# An antibody Fv against a Nocardioides acetyl-CoA carboxylase

The starting design was an antibody Fv that sat on its target mainly through its heavy-chain loops. The target was acetyl-CoA carboxylase from an unclassified Nocardioides, possibly a single domain of it.

Target: MSKQQEVRAELAGNVYKILVSVGDEVNKGDQLIVLESMKMEIPVIAPKAGTVTAVNTSADSVIAEGDVLVVMEVPTD

Starting design: VH: QVQLVQSGAEVKKPGSSVKVSCKASGGTFNNHAISWVRQAPGQGLEWMGGIILKFGATNYAQKFQGRVTITADESTSTAYMELSSLRSEDTAVYYCARMYALRSPSGDYVVDYLDIWGQGTTVTVSS VL: QSALTQPASVSASPGQSITISCTGTSSDVGDLDSVSWYQQHPGKAPKLLIFDVSIRRSGVSHRFSGSKSGNTASLTISGLQAEDEADYYCASDADDGTIVFGTGTKVTVL

In silico complex, binder last:
Amino acid sequence: MSKQQEVRAELAGNVYKILVSVGDEVNKGDQLIVLESMKMEIPVIAPKAGTVTAVNTSADSVIAEGDVLVVMEVPTD
Amino acid sequence: QVQLVQSGAEVKKPGSSVKVSCKASGGTFNNHAISWVRQAPGQGLEWMGGIILKFGATNYAQKFQGRVTITADESTSTAYMELSSLRSEDTAVYYCARMYALRSPSGDYVVDYLDIWGQGTTVTVSS
Amino acid sequence: QSALTQPASVSASPGQSITISCTGTSSDVGDLDSVSWYQQHPGKAPKLLIFDVSIRRSGVSHRFSGSKSGNTASLTISGLQAEDEADYYCASDADDGTIVFGTGTKVTVL
């Protein structure tokens, strides 16, 4: 069984790097995106192991807190 | 009523290190950074670097790279700035300041600024 | 030399208006998209007045206003008062991902 998991921005910033593509398999704690915020690089990490099904942003995009950045397919508990 | 309270004044000899603390109180700091800014006597403001307490992410001005270390203890809402290999030119008032970031109203860029400043810590480096 | 240049001093009589410029180069500080202004009284910490070029911090007098044209940001103080005597700094992002403060302007009320 699987479900969609949204990975959201925790703060406002710019997308500095996108480290994954649709179809990638990732482990919990893997970096998906690097944001730049407040002059610092902030890794956006996978909350669970799973497969990337969407990347909803692009490099240099302006991000608000709460924006969906990545969608993953993850196992249900 | 967020406040930043810094540790007291320090007198140091050349070649030593100093560590200044900055304790934040009166609010949450989830989306905030602490920056460190110094001001030599009669001089302007100089950004040294900063840290986001929640993530431990840091950045440093090139001038201080290799001599400055900024750390945080999220459990006590305290940031620290340590400057090593002190010289007389490091005599200054050292401020911590809270940085906040927002998406601009137009959505076209990110706005950041230093909204709350600590009282400053005087560091004197003399033989 | 700082990437943000301000006049060293400006003076005027009470009630007059003054403007403090903050000029950058396009190679060091970009287009000055987000400029902030800070007031510092002697012996005190800086205090935020204006961010994002023209947005006043809550509680800051409407006598303070900010604007930008090209690579120059401006802080205008209208109705100058004795308590406005202070040092003023602009700040902007630099192209290397750091923060740059302007050279500072001492305002004297005559």
């Amino acid at each position: 069984m699987s479900k969609q998991q949204e990975v959201r921005a925790e703060l406002a910033g710019n997308v500095y790097k996108i480290l994954v593509s649709v179809g990638d398999e990732v482990n919990k704690g893997d970096q998906l995106i690097v944001l730049e915020s407040m002059k610092m690089e902030i890794p956006v990490i996978a909350p669970k192991a799973g497969t990337v099904t969407a990347v909803n942003t692009s490099a240099d995009s302006v991000i608000a807190e709460g924006d969906v950045l990545v969608v993953m397919e993850v196992p249900t508990d | 009523q967020v406040q930043l309270v810094q540790s007291g004044a320090e007198v140091k000899k050349p070649g030593s290190s100093v560590k200044v603390s900055c304790k934040a109180s009166g609010g949450t700091f989830n989306n905030h950074a602490i920056s460190w800014v110094r001001q030599a006597p009669g001089q302007g403001l100089e950004w040294m670097g900063g840290i986001i307490l929640k993530f431990g992410a840091t950045n440093y001005a090139q001038k201080f790279q290799g001599r400055v270390t900024i750390t945080a203890d999220e459990s006590t809402s305290t940031a620290y700035m340590e400057l090593s290999s002190l010289r007389s030119e490091d005599t200054a008032v050292y401020y911590c300041a809270r940085m906040y970031a927002l998406r601009s109203p137009s959505g076209d860029y990110v706005v950041d600024y230093l909204d709350i400043w600590g009282q400053g810590t005087t560091v004197t480096v003399s033989s | 030399q700082s990437a943000l240049t301000q006049p060293a001093s400006v003076s005027a009589s009470p009630g007059q208006s003054i403007t403090i410029s903050c000029t950058g180069t396009s190679s060091d500080v970009g287009d000055l998209d987000s400029v902030s202004w800070y007031q510092q009284h002697p012996g005190k910490a800086p205090k935020l007045l204006i961010f994002d070029v023209s947005i006043r911090r809550s509680g800051v007098s409407h006598r303070f206003s900010g604007s930008k044209s090209g690579n120059t940001a401006s802080l205008t103080i209208s109705g100058l008062q004795a308590e406005d005597e202070a040092d003023y700094y602009c700040a902007s992002d630099a192209d290397d991902g750091t923060i740059v403060f302007g050279t500072g302007t001492k305002v004297t009320v005559l």

The structures were models, so every binding effect here is a prediction and none was measured. Numbering is sequential along each chain. Binder residues are marked VH or VL, and unmarked residues belong to the target.

In CDR-H2, VH Ile52, Phe55, Ala57 and Asn59 together covered a greasy patch of Leu11, Met38, Met40 and Ile42, while VH Lys54 formed a salt bridge with Glu10. VH Ala33 and Met99 also leaned on Met38. In CDR-H3, VH Val110 rested on Gly13, and VH Arg103 lay along Val62, Ile63 and Ala64 and paired with Asp67. Each round was built on, and compared with, the best design so far, called the template.

## The methionine patch and its rim

Carrying VH isoleucine 52 to threonine and VH aspartate 112 to leucine, the binder was predicted to bind like the template, which stayed. VH Ile52 had nestled against Met38, Met40 and Ile42, whereas threonine only grazed the last two. VH 112 lost its faint touch on Met38. The thinner packing carried no evident cost in this pairing.

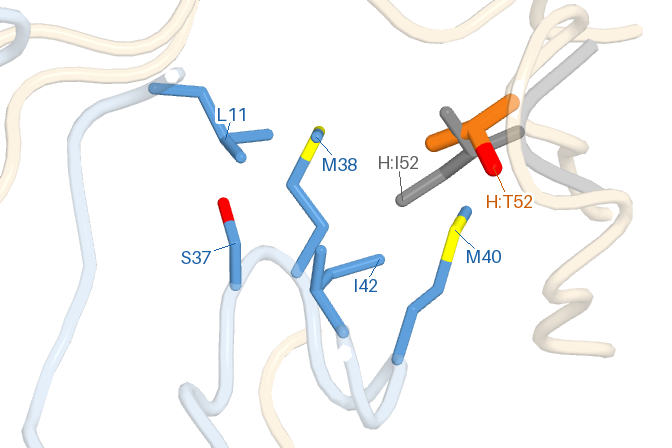
VH isoleucine 52 to threonine near Met38, Met40 and Ile42, with the old side chain gray, the new one orange and target residues blue. Only one of the repeated predictions is pictured each time, with dashes for its possible hydrogen bonds; the text follows the consensus of the predictions, so the two can differ.

Next came VL threonine 98 to glutamine, and the computed result was parity with the template. Neither side chain made lasting contact with the target, and the swap was not kept.

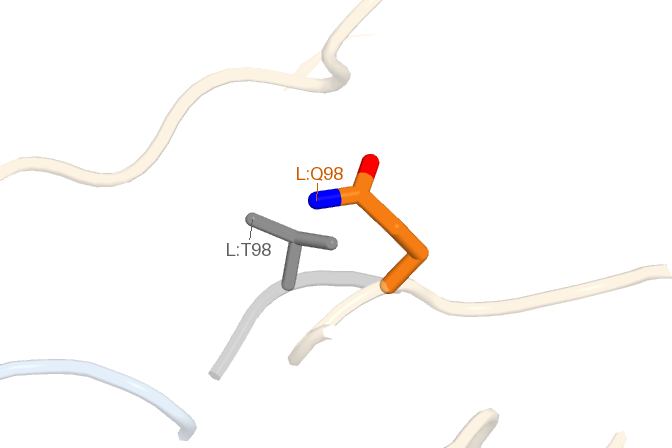
VL threonine 98 to glutamine, with no target residue near enough to draw.

The variant with VH glycine 50 to leucine and VH glycine 107 to tryptophan seemed a weaker binder when modelled. The glycines had just skimmed Met40 and Val62, respectively. The variant could not be placed reliably, so crowding by either large side chain is only a guess.

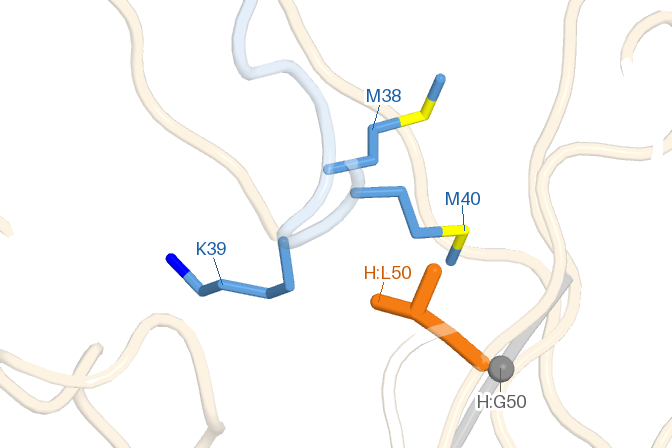
VH glycine 50 to leucine, laid onto the earlier design's pose beside Met38, Lys39 and Met40.

## CDR-H2 and the Met38–Lys39 loop

With VH phenylalanine 55 to tyrosine and VH tyrosine 109 to histidine, the binder was expected to hold the target more tightly, and it became the template. VH Phe55 had lain against Glu10, Leu11 and Ile42. Tyrosine kept the Ile42 contact and hydrogen-bonded to Glu10, as suits a ring between a greasy surface and a carboxylate. VH 109 only brushed Val62 either way, so the new hydroxyl was the likelier cause, though the swaps were not separated.

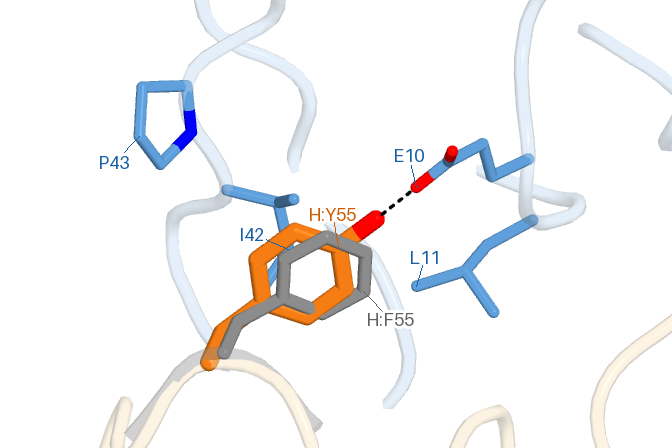
VH phenylalanine 55 to tyrosine among Glu10, Leu11, Ile42 and Pro43.

Carrying VH aspartate 112 to glutamate and VL threonine 98 to serine, the binder was predicted to match the template, which remained. In that template VH Asp112 formed a salt bridge with Lys39. Glutamate instead lay against Met38 and hydrogen-bonded to its backbone. VL Ser98, Asp93 and Ile99 lost touch with Lys39, while VH packing grew elsewhere, so the changes may have cancelled.

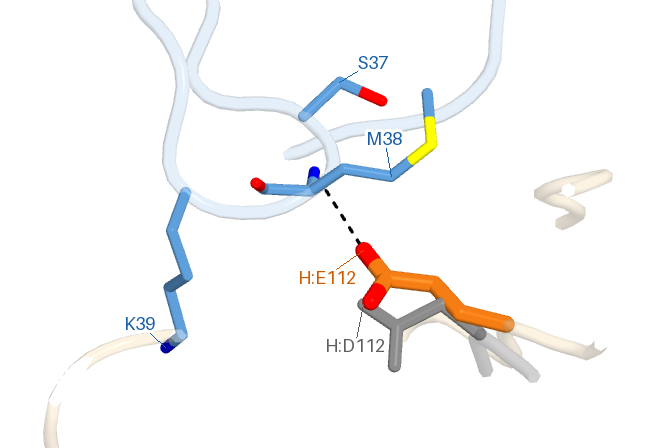
VH aspartate 112 to glutamate beside Ser37, Met38 and Lys39.

For VH isoleucine 51 to arginine with VH tyrosine 55 to glutamate, the computed result was a large loss. No trustworthy binding mode emerged. Glutamate would remove the ring from Ile42 and put a negative charge near Glu10. However, VH Ile51 had scarcely reached Met40, and an arginine there might equally have disturbed the loop's support.

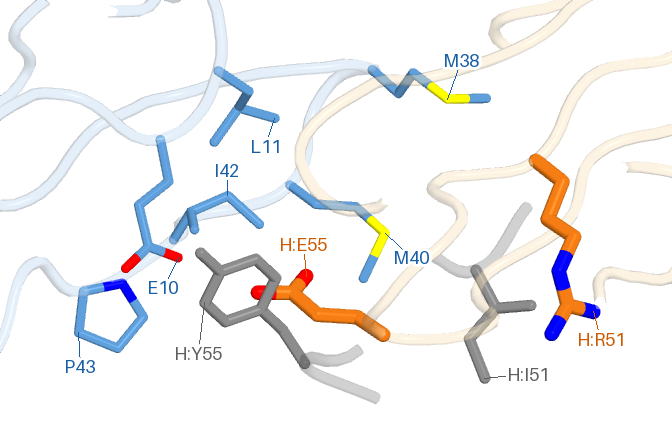
VH tyrosine 55 to glutamate and VH isoleucine 51 to arginine, with Glu10, Met40 and Ile42.

The VH glycine 50 to methionine variant, modelled in complex, appeared to be a weaker binder. Methionine reached Met38, Lys39 and Met40, but VL Ile99 lost its contact with Lys39. Taken with the earlier leucine, this suggested that the target's loop needs the room glycine leaves.

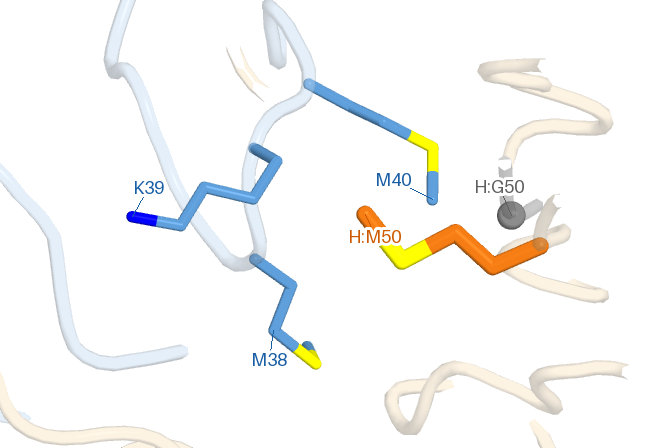
VH glycine 50 to methionine against Met38, Lys39 and Met40.

As for VH threonine 58 to histidine with VH aspartate 112 to tyrosine, the prediction was tighter binding, and both swaps entered the template. VH 58 stayed at the fringe of Met40. VH Tyr112 gave up the Lys39 salt bridge, but it lay against Met38 and hydrogen-bonded to Ser37 and the Met38 backbone. VH Asn59 moved its backbone hydrogen bond from Lys39 to Met38, VH Tyr55 reached Pro43, and VH Ala33 and Ile52 left Met38. The contacts pointed to the tyrosine, without excluding a part for the histidine.

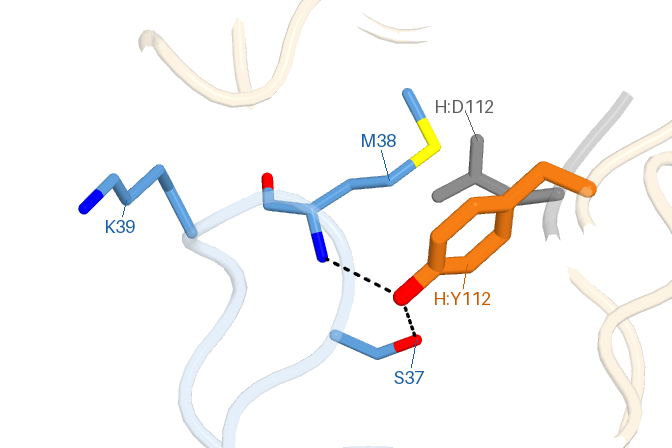
VH aspartate 112 to tyrosine beside Ser37, Met38 and Lys39.

## CDR-H3 and the pocket around the methionines

Carrying VH leucine 102 to phenylalanine and VH valine 110 to alanine, the binder was predicted to bind worse than the template. VH 102 remained marginal to Ala12. Valine had covered both Ala12 and Gly13, but alanine reached only Gly13, and VH Tyr112 lost its bond to Ser37. Such small target residues may need the binder to supply the bulk.

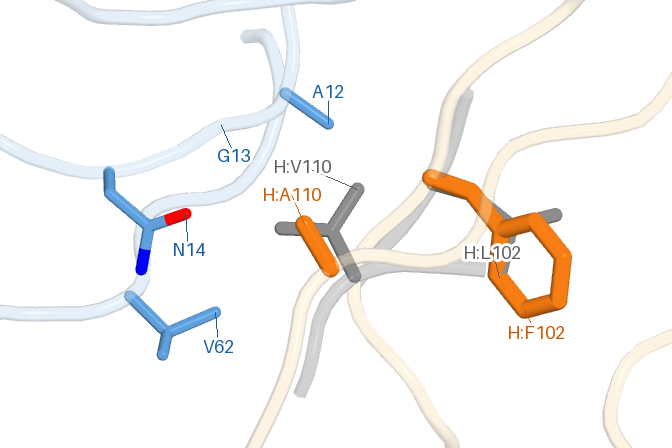
VH valine 110 to alanine and VH leucine 102 to phenylalanine near Ala12, Gly13 and Asn14.

The following round paired VH histidine 109 to aspartate with VH tyrosine 112 to leucine, and computed binding fell sharply. Leucine still touched Met38 but could not make the tyrosine's hydrogen bonds, and VL Ile99 slipped off Met38. Leucine had been tolerated in the first round, when there were no such bonds to lose. VH Asp109 hardly met Val62, although its charge may have contributed.

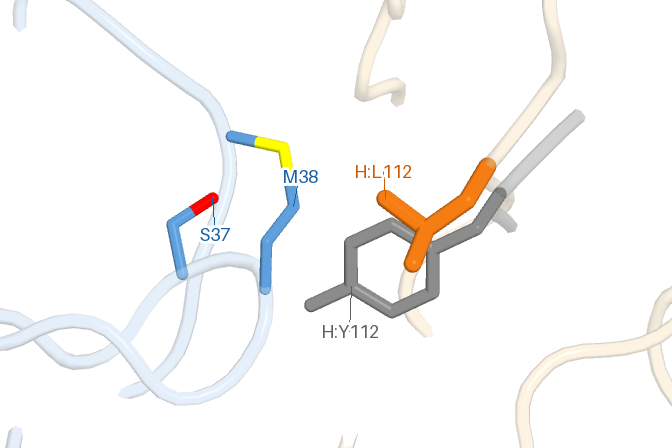
VH tyrosine 112 to leucine beside Ser37 and Met38.

The VH alanine 57 to tyrosine variant seemed weaker in the model. Alanine had touched only Met40, and the ring extended to Ile42 and Pro43. Meanwhile VH Tyr55 lost Pro43 and VL Ile99 lost Met38, so the ring probably competed for surface that was already well used.

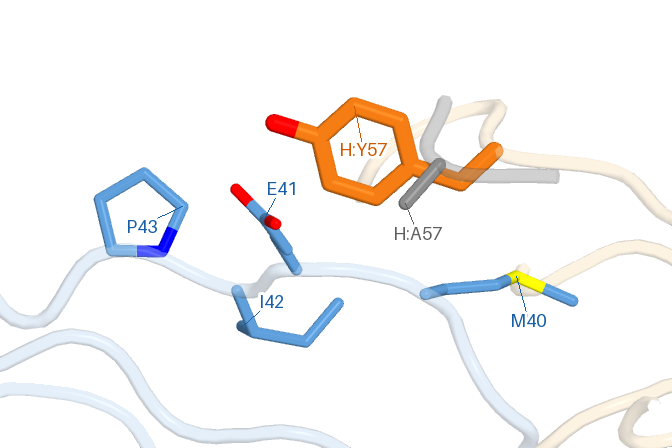
VH alanine 57 to tyrosine over Met40, Ile42 and Pro43.

With VH methionine 99 to tryptophan and VH alanine 101 to threonine, looser binding was expected. Tryptophan added Met40 to the existing Met38 contact, and threonine met Met38 where alanine had skimmed Ala12 and Ser37. Yet the hydrogen bonds from VH Asn59 to Met38 and from VH Tyr112 to Ser37 vanished. The extra bulk may have nudged the target's loop out of register.

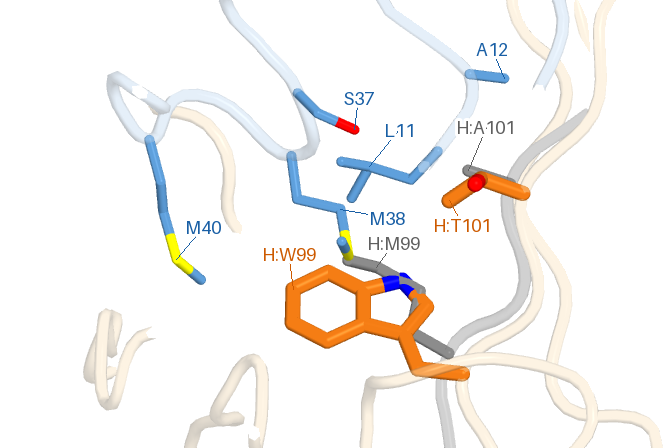
VH alanine 101 to threonine and VH methionine 99 to tryptophan near Ala12, Ser37, Met38 and Met40.

## CDR-L3 and the polar contacts

Carrying VL isoleucine 99 to tyrosine, the binder was predicted to bind better, and it became the template. Both side chains rested on Met38, and VH Asn59 lost its contact with Met40, so the contacts alone did not explain the gain. Aromatic rings often pair well with methionine, which may have helped.

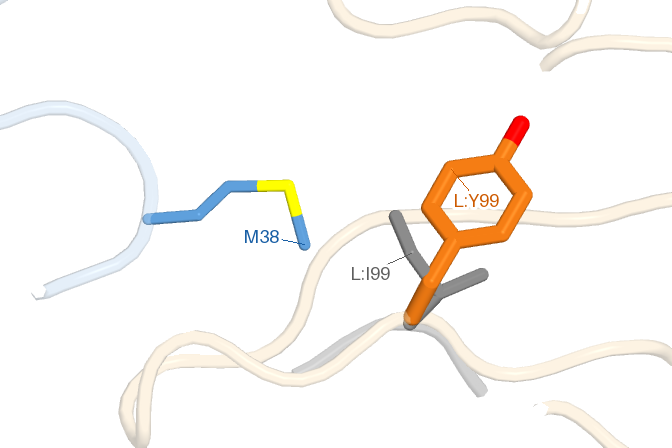
VL isoleucine 99 to tyrosine next to Met38.

For VH asparagine 31 to arginine with VH tyrosine 112 to glutamate, the computed result was a loss. VH Asn31 had hydrogen-bonded to the Glu10 backbone, whereas arginine merely lay against that residue, without a salt bridge. VH Glu112 kept its hold on Met38 and paired with Lys39, but lost Ser37. Either swap could have been responsible.

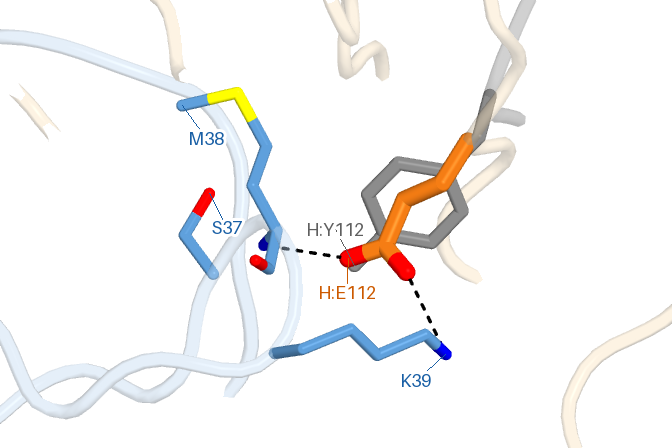
VH tyrosine 112 to glutamate beside Ser37, Met38 and Lys39.

The variant with VH aspartate 108 to methionine and VL glycine 97 to tyrosine also modelled as a weaker binder. Neither gained a real contact, with VH 108 staying at the edge of Val62 and VL Tyr97 only brushing Lys39. VH Tyr112 lost its bond to Ser37 and VH Asn59 its bond to Met38, which suggested an indirect shift in seating.

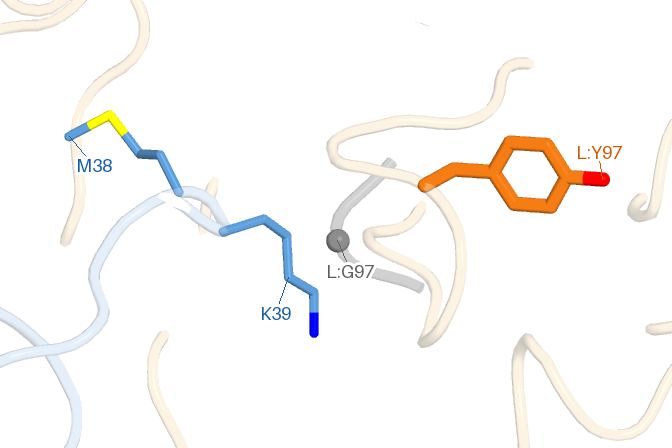
VL glycine 97 to tyrosine near Met38 and Lys39.

As for VH tyrosine 112 to glutamate alone, the prediction was looser binding. Glutamate kept the hydrogen bond to the Met38 backbone and gained the Lys39 salt bridge, but lost the Ser37 bond and the packing against Ser37 and Met38. This isolated the position, where an exposed charge pair apparently could not replace a ring that both packs and hydrogen-bonds.

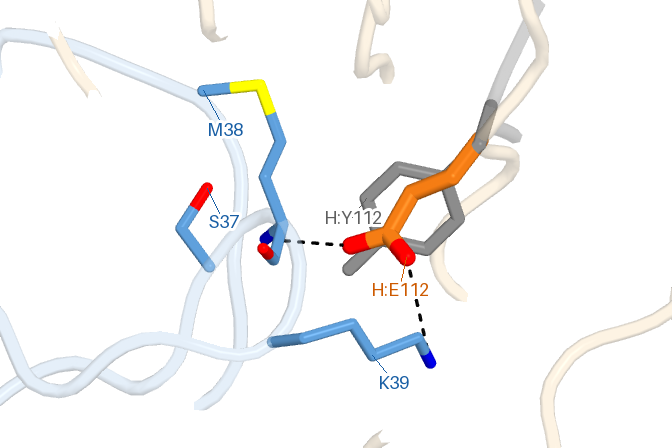
VH tyrosine 112 to glutamate as a single swap, with Ser37, Met38 and Lys39.

Carrying VH tyrosine 55 to glutamine, the binder was predicted to bind worse than the template. Glutamine still touched Ile42 but lost Pro43 and the hydrogen bond to Glu10. Polarity alone seemed insufficient without the ring's reach and flat face.

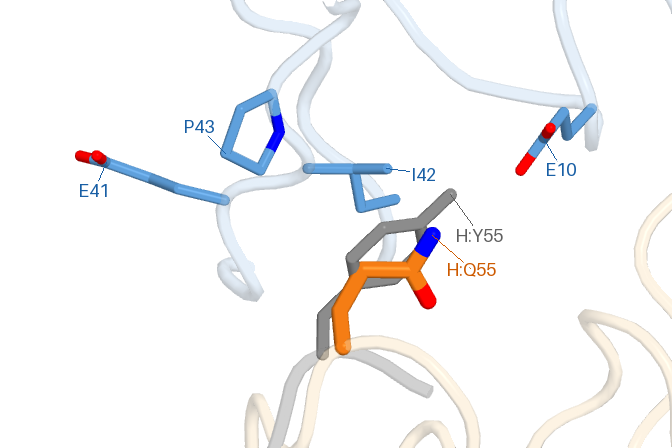
VH tyrosine 55 to glutamine among Glu10, Ile42 and Pro43.

## The resulting complex

The best design carried VH Tyr55, His58, His109 and Tyr112, together with VL Tyr99. It was predicted to bind far better than the start, with moderate confidence in the modelled interface.

Final design: VH: QVQLVQSGAEVKKPGSSVKVSCKASGGTFNNHAISWVRQAPGQGLEWMGGIILKYGAHNYAQKFQGRVTITADESTSTAYMELSSLRSEDTAVYYCARMYALRSPSGDHVVYYLDIWGQGTTVTVSS VL: QSALTQPASVSASPGQSITISCTGTSSDVGDLDSVSWYQQHPGKAPKLLIFDVSIRRSGVSHRFSGSKSGNTASLTISGLQAEDEADYYCASDADDGTYVFGTGTKVTVL

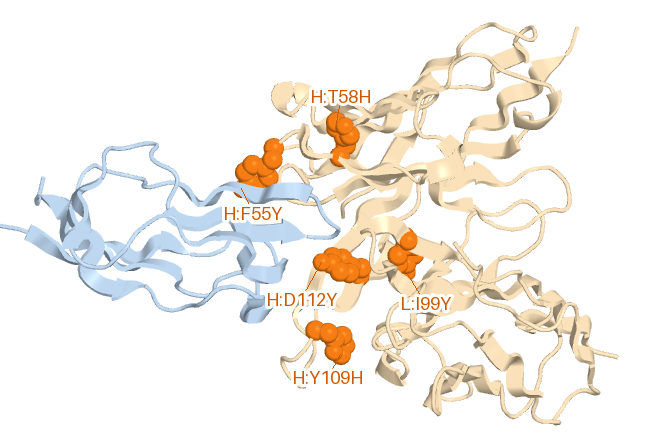
The whole final complex, with the target pale blue, the binder pale orange and the side chains that differ from the start as orange spheres.

## What this target wants

The predictions favor a binder that cups Met38 and Met40 while hydrogen-bonding around them. Tyrosine suits VH 112, where it engages Ser37 and Met38, and VH 55, where it spans Glu10, Ile42 and Pro43. It is also favored over isoleucine at VL 99, beside Met38.

Moderate hydrophobic side chains complete the modelled surface at VH 52, 99 and 110. VH Asn31 and Asn59 bond to the target's backbone, while VH Lys54 and Arg103 meet Glu10 and Asp67, although those salt bridges were never tested by a swap.

The predictions argue against enlarging VH Gly50 or Ala57, removing the ring at VH 55, or trading VH Tyr112 for a salt bridge to Lys39. Added bulk near the methionines often made more contacts and still weakened predicted binding, so it should not come at the expense of existing packing or hydrogen bonds.